Interviewer: A loop glutamate sits at the heart of this site on a Bacteroidota cytidine deaminase, and a nanobody wraps around it. Both chains are numbered sequentially.

The target is: MKREIKFFNEIFENLTPKTQEIIEIAKSSMEKAYAPYSKFKVGAAVLLENGEIITGNNQENAAYPSGLCAERVAVFSAKALYPEDKILKIAIFTNREKDDSAVAPCGACRQSILEYEVQQNQPIEIIFQGEKNKFIRVESTGDLLPFYFDSSRLI

The starting binder is: QVQLQESGGGLVQAGSSLRLACAATGSFFIINGMGWYRQAPGKQRGMVAIIFSDGETYYADSVKGRFTISRDNAKNTVYLQMNSLKPEDTATYYCHASVPLSPDSPHDLEHYWGQGTQVTVSS

Folding the sequences together gives this model.
Amino acid sequence: MKREIKFFNEIFENLTPKTQEIIEIAKSSMEKAYAPYSKFKVGAAVLLENGEIITGNNQENAAYPSGLCAERVAVFSAKALYPEDKILKIAIFTNREKDDSAVAPCGACRQSILEYEVQQNQPIEIIFQGEKNKFIRVESTGDLLPFYFDSSRLI
Amino acid sequence: QVQLQESGGGLVQAGSSLRLACAATGSFFIINGMGWYRQAPGKQRGMVAIIFSDGETYYADSVKGRFTISRDNAKNTVYLQMNSLKPEDTATYYCHASVPLSPDSPHDLEHYWGQGTQVTVSS
Repeated sequence: MKREIKFFNEIFENLTPKTQEIIEIAKSSMEKAYAPYSKFKVGAAVLLENGEIITGNNQENAAYPSGLCAERVAVFSAKALYPEDKILKIAIFTNREKDDSAVAPCGACRQSILEYEVQQNQPIEIIFQGEKNKFIRVESTGDLLPFYFDSSRLI
Repeated sequence: QVQLQESGGGLVQAGSSLRLACAATGSFFIINGMGWYRQAPGKQRGMVAIIFSDGETYYADSVKGRFTISRDNAKNTVYLQMNSLKPEDTATYYCHASVPLSPDSPHDLEHYWGQGTQVTVSS
């Protein structure tokens, strides 16, 4: 048996209006990131089932392990504010693009997002930058992290 | 100031269909999203189906393929077509709407709930 990883590579104009909206909000959040050490700014926008959009941006720290990525700022904030509402979509936007490669979320952020996908039993769609003016869309965290740690390993 | 009026609940046998409706009235520029939640006795309220203003929909896994949400923008009404009903679908069904405070603050949302309509599915 084999498992296929599914993703879509789409221009901005072909995304749904809601997806376009949260990408723009992620971009606006990115502009406010605290990134004095790397100058690499990331914004994230989380769409909840109640329609709320919660943002995050990376917060760097001179003691590097004390910083936090945009995605985790956004998802932790969303769940702190609305613990009973499922996460539907996450858009991620950065100030640095590569013409021939995606700027995907890091492994720690993938694991952090997956926690909520498993807990809520509802796929989380993730949208991030690909090539210039293109976006990669995955319908589930499982397409970014096909083998993962979850609560079933703790019993 | 938005009021949500639910209708269409009732008592039916397993395998039957029902159609819920929720009409939004009052003062609003646009409704960002509308949806249905349900709560059985002793359970937490949970999402059943939602539809956003652009027509994008989401469903709870337990109702996928059986329930269909749709929206009539002219009537500001959301519908839930519930087919192949099971006893596990028995709950109070609540309509929810998210509405921007003003055209200038499209992401500052207010949340409105209906009073609930009972759906009971007998074996």

What holds that glutamate?

Designer: The target's Glu49 rests against the binder's framework Tyr37 and Met47 and its CDR2 Ile50. All structures and outcomes here come from prediction rather than measurement, so real binding may differ.

Interviewer: In the binder's CDR3, Ser98 grazes the target's Asn50 and Gly51. Does Ser98→Ala cost us anything?

Designer: No, predicted binding improves, and this becomes the working design. Ala98 brushes only Asn50. Perhaps shedding a hydroxyl with no bonding partner helps.

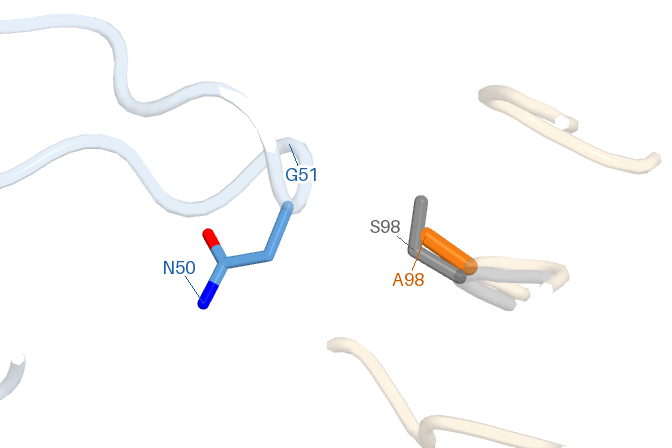
Ser98→Ala beside Asn50 and Gly51, with the old side chain gray, the new one orange and target residues blue. Here and below, any dashes link polar atoms that lie close in one sampled model; only those that persist from model to model count as bonds in the text.

Interviewer: CDR3's His111 lies against the target's Asn50 and Glu52, hydrogen-bonding to the latter. Does His111→Ser improve complementarity?

Designer: No, modelled binding worsens sharply, and no reliable complex emerges. Serine is probably too short to supply either the packing or the bond.

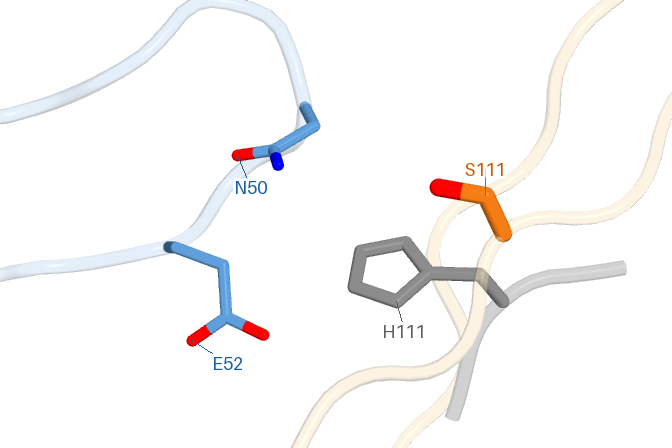
His111→Ser with the target's Asn50 and Glu52.

Interviewer: Nearby, the binder's Leu109 covers the target's Gly51 and Glu52. Does Leu109→Val make a better binder?

Designer: No, a far worse one is predicted, with no dependable placement. Glycine leaves its backbone exposed, and leucine may reach that surface where the shorter, branched valine cannot.

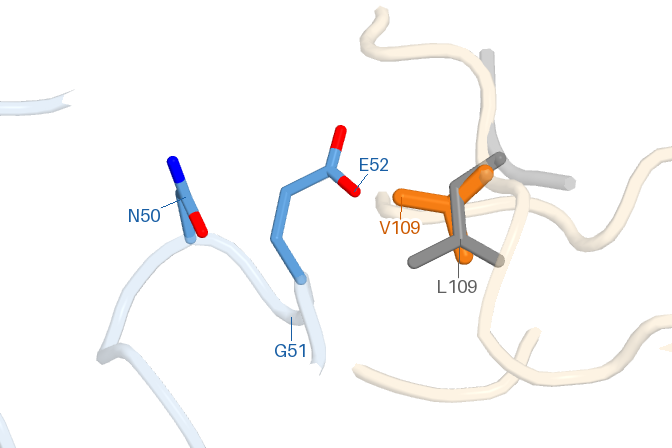
Leu109→Val with the target's Asn50, Gly51 and Glu52.

Interviewer: CDR2's Phe52 nestles among the target's Lys18, Leu47, Gly51 and Leu88. Your verdict on Phe52→Tyr: tighter, looser or the same?

Designer: Much looser, by prediction, and the binding arrangement becomes uncertain. This largely greasy pocket likely has neither room nor a partner for the added hydroxyl.

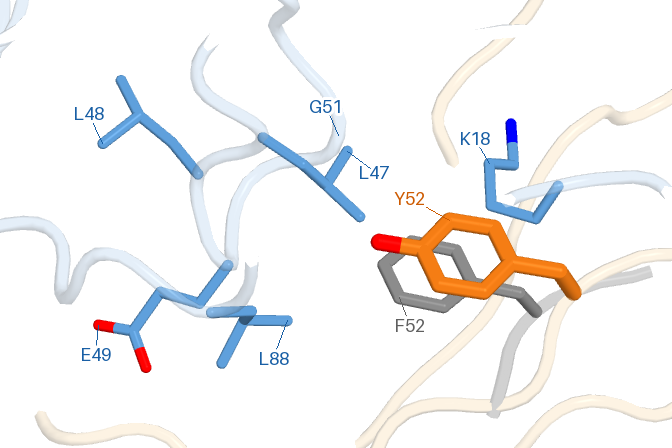
Phe52→Tyr amid target residues including Lys18, Leu47, Gly51 and Leu88.

Interviewer: CDR2's Tyr59 only skims the target's Gln122. What happens to affinity with Tyr59→Phe?

Designer: Expected affinity holds steady, so tyrosine stays. Phenylalanine skims Gln122 too, suggesting the hydroxyl contributes little.

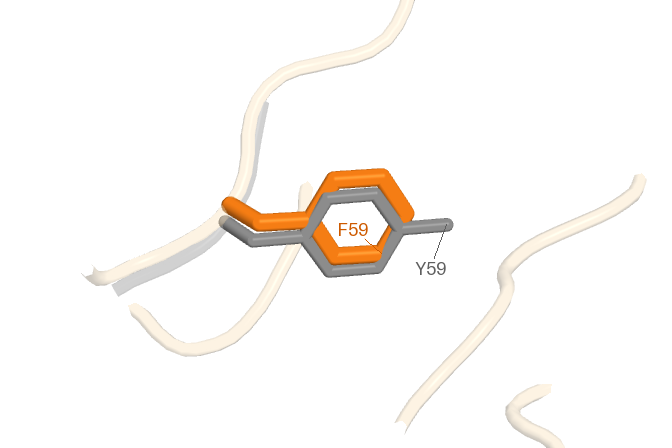
Tyr59→Phe, with no target residue close enough to draw.

Interviewer: Its neighbour Tyr58 leans on the target's Leu88. Gain, loss or no change from Tyr58→Pro?

Designer: A large predicted loss, leaving no convincing complex. Proline removes the aromatic face from Leu88 and may also distort the binder's backbone.

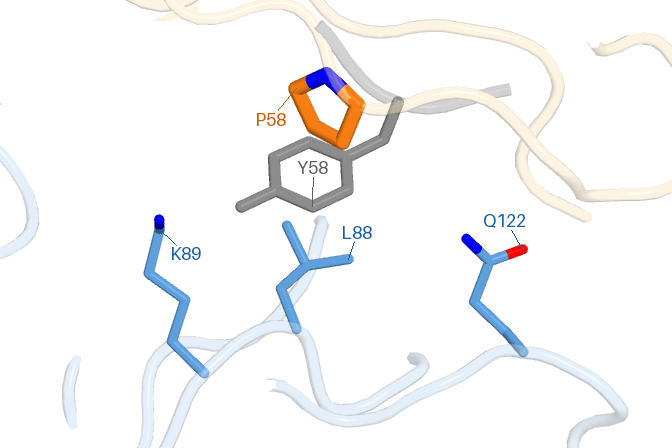
Tyr58→Pro with the target's Leu88, Lys89 and Gln122.

Interviewer: CDR2's Ser53 has no lasting contact with the target. Is there a price for Ser53→Asp?

Designer: No, computed binding gains, and the mutation joins Ala98 in the working design. Asp53 forms a salt bridge with the target's Lys18, while the binder's Asn32 loses its hydrogen bond to that residue. A charged partner plausibly suits the lysine better than a neutral one.

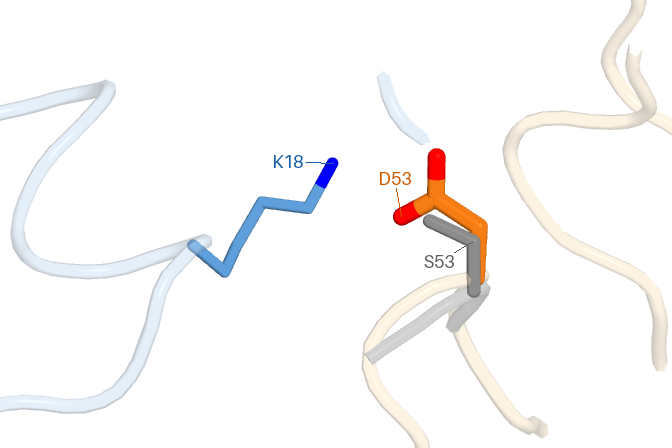
Ser53→Asp with the target's Lys18.

Interviewer: CDR3's His107 sits against Glu21 and Ile25 on a target helix, hydrogen-bonding to Glu21. Does His107→Arg improve the fit?

Designer: No, predicted binding is essentially unchanged, and histidine stays. Arginine keeps the Ile25 contact but loses Glu21, despite their opposite charges. Those Glu21 contacts may therefore be dispensable.

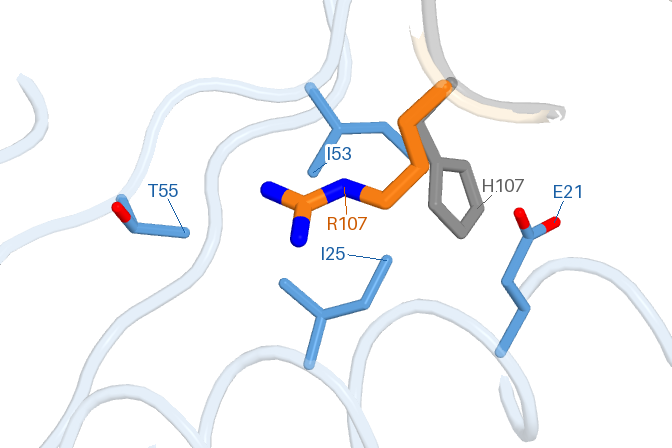
His107→Arg with target residues including Glu21 and Ile25.

Interviewer: CDR2's Asp54 touches the target's Pro17 and hydrogen-bonds to the backbone of Lys18. Is the binder better with Asp54→Ser?

Designer: No, it is predicted to be worse. Serine still meets Pro17, but the backbone bond goes, as does the neighbouring Asp53 salt bridge. Asp54 may anchor the loop so that Asp53 can reach the lysine.

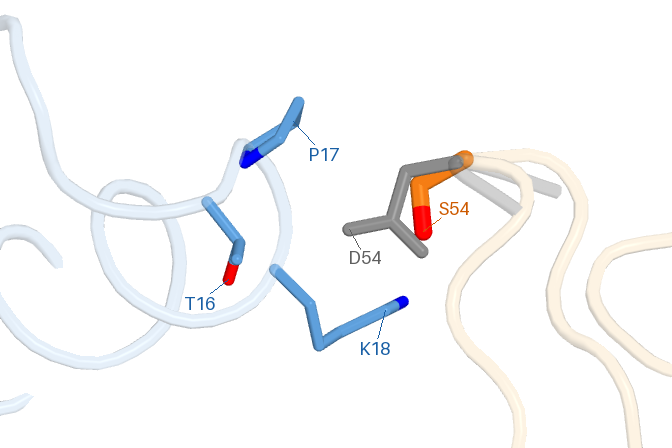
Asp54→Ser with the target's Thr16, Pro17 and Lys18.

Interviewer: CDR3's Leu101 makes no consistent target contact. Tighter, looser or the same with Leu101→Arg?

Designer: About the same in the prediction, so we keep leucine. Arginine finds no stable partner either, which probably leaves its charge with little to do.

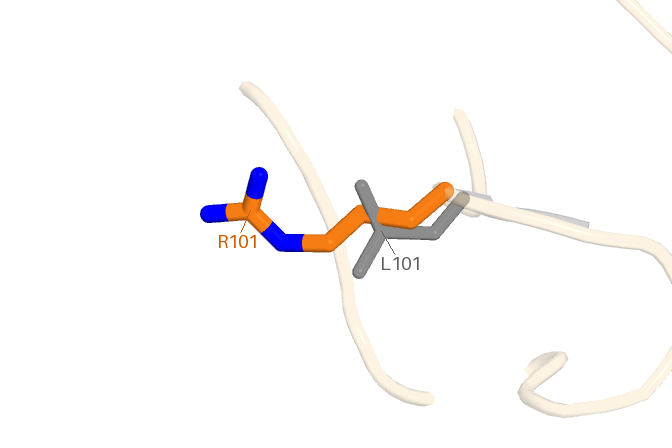
Leu101→Arg, with no target residue near enough to show.

Interviewer: In the working design, the binder's Tyr59 now makes a backbone hydrogen bond with the target's Gln122. How does affinity respond to Tyr59→Gly?

Designer: Modelled affinity hardly moves, and tyrosine remains. Glycine retains just a glancing contact with Gln122. Neither the ring nor that bond seems important.

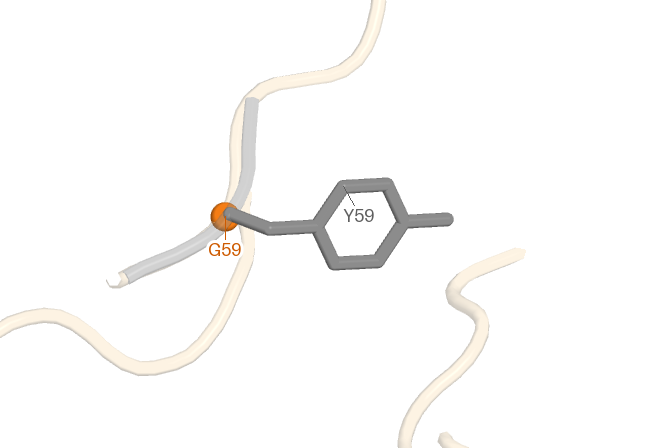
Tyr59→Gly, with no target residue within drawing range.

Interviewer: The binder's Tyr58 still rests on Leu88 and now also hydrogen-bonds to the target's Lys89. Gain, loss or no change from Tyr58→Lys?

Designer: A heavy computed loss, without a trustworthy pose. Lysine gives up the ring and brings positive charge near Lys89, and either could hurt.

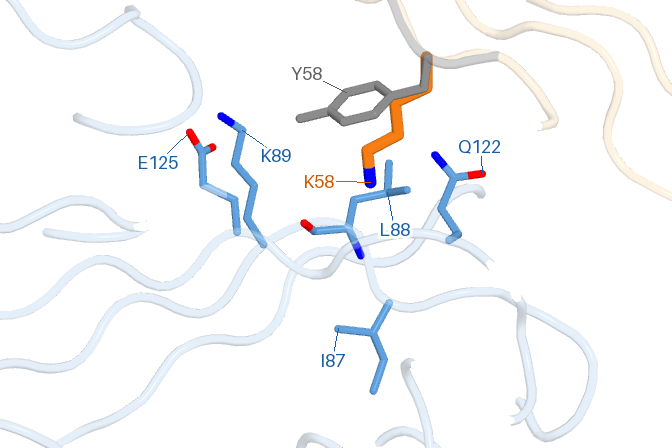
Tyr58→Lys laid onto the earlier design's pose, with target residues including Leu88 and Lys89.

Interviewer: With those same Leu88 and Lys89 contacts at stake, does Tyr58→Met cost us binding?

Designer: Yes, a great deal by prediction, and again the pose is unresolved. Methionine is uncharged and hydrophobic, so greasiness alone appears insufficient. A flexible chain may be a poor substitute for a flat ring.

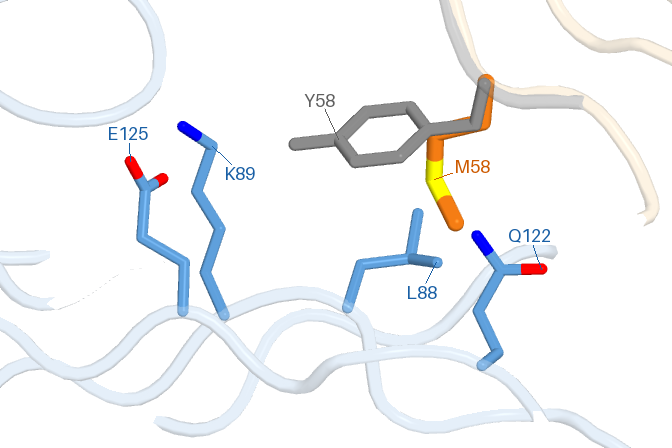
Tyr58→Met laid onto the earlier design's pose, with target residues including Leu88 and Lys89.

Interviewer: And does Tyr58→Phe complement that patch better than tyrosine?

Designer: No, expected binding is about level, so tyrosine stays. Phenylalanine keeps the Leu88 packing without the Lys89 bond, and the binder's Glu56 stops packing against the target's Thr16. Alongside proline, lysine and methionine, this points to the aromatic ring as what matters.

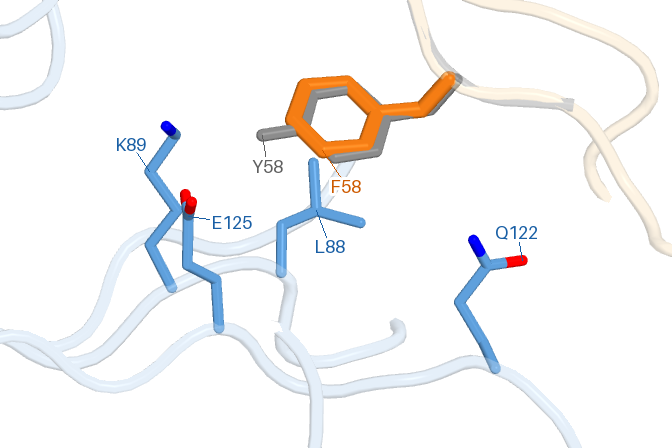
Tyr58→Phe with the target's Leu88, Lys89, Gln122 and Glu125.

Interviewer: CDR1's Gly33 has no persistent contact with the target. Does Gly33→Val give us a better binder?

Designer: Yes, the prediction says it does, and Val33 joins Ala98 and Asp53 in the working design. It lightly meets the target's Glu49, Asn50 and Gly51, while the binder's Phe52 loses its packing against Gly51. Valine might fill a gap or stiffen the backbone, but such faint contacts don't settle the reason.

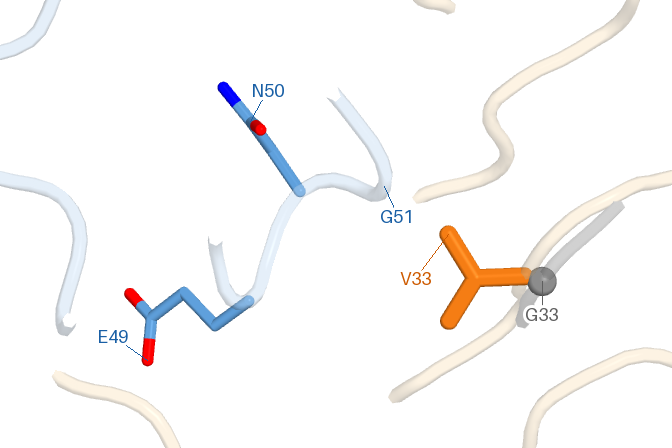
Gly33→Val with the target's Glu49, Asn50 and Gly51.

Interviewer: CDR3's Glu110 has no regular partner on the target. What is the verdict on Glu110→Ser?

Designer: Much the same predicted binding, so we leave it out. Serine doesn't engage the target either, and the charge here seems to matter little.

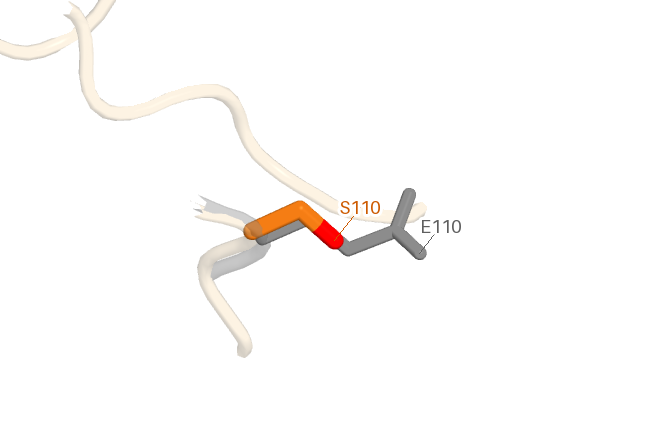
Glu110→Ser, with no target residue close enough to appear.

Interviewer: Back to the binder's His111, with its packing on Asn50 and Glu52 and its hydrogen bond to Glu52. Where does affinity go with His111→Lys?

Designer: Computed affinity falls, so histidine stays. Lysine touches both target residues and even forms a salt bridge with Glu52, so the contacts alone don't explain the drop. Since serine also loses, histidine's rigid, polar ring may provide a fit that neither can copy.

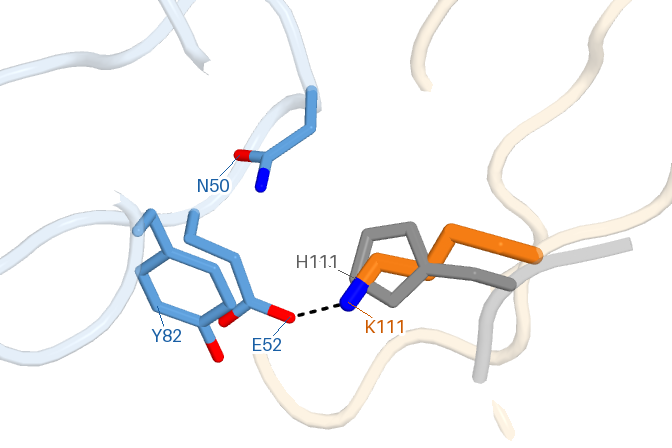
His111→Lys with the target's Asn50, Glu52 and Tyr82.

Interviewer: CDR3's Ser105 forms no sustained target contact. Gain, loss or no change from Ser105→Arg?

Designer: No appreciable change is predicted, and serine remains. Even the longer arginine fails to settle against the target, so this position probably lies outside the interface.

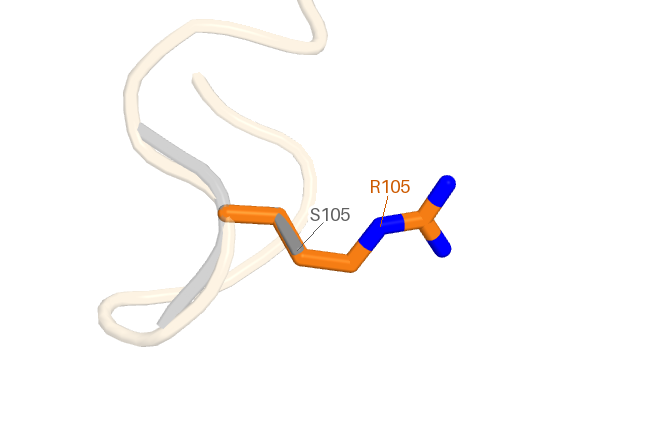
Ser105→Arg, with no target residue near enough to draw.

Interviewer: Which design comes out best overall?

Designer: The one carrying Gly33→Val, Ser53→Asp and Ser98→Ala. It is predicted to bind far better than the starting binder, with a confidently modelled interface.

Its sequence is: QVQLQESGGGLVQAGSSLRLACAATGSFFIINVMGWYRQAPGKQRGMVAIIFDDGETYYADSVKGRFTISRDNAKNTVYLQMNSLKPEDTATYYCHAAVPLSPDSPHDLEHYWGQGTQVTVSS

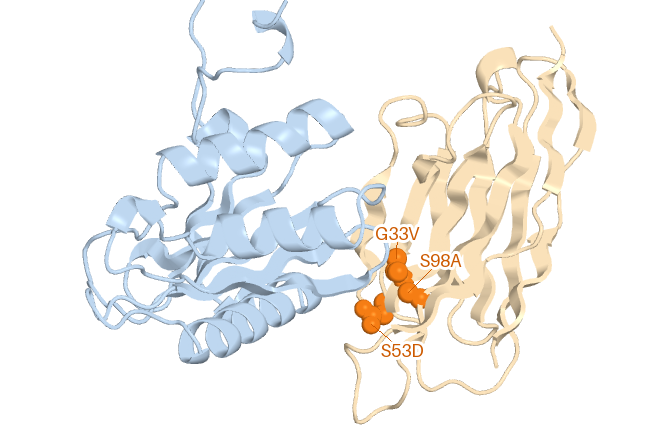
The whole final complex, with the target pale blue, the binder pale orange and side chains that differ from the start as orange spheres.

Interviewer: So what does this target want from a binder?

Designer: The predictions favor closely matched shapes. On the binder, that means phenylalanine at 52 in the Leu47 and Leu88 pocket, an aromatic ring at 58 against Leu88, leucine at 109 over Gly51, and histidine at 111 beside Asn50 and Glu52. They also favor aspartates at 53 and 54, meeting the charge and the backbone of the target's Lys18, and small nonpolar side chains near the target's Asn50, with valine at 33 and alanine at 98.

The binder's Tyr37, Met47 and Ile50 around Glu49, Glu56 paired with Lys89, and His96 against Asn50 persist in the final model, though no trial tests them. Binder positions 59, 101, 105, 107 and 110 tolerate the mutations tried without gaining from them.

The predictions argue against adding a hydroxyl at 52, losing the ring at 58, shortening 109 or 111, or trading Asp54 for serine. Nor do they reward every salt bridge: one accompanies a gain at 53, but another accompanies a loss where lysine replaces His111.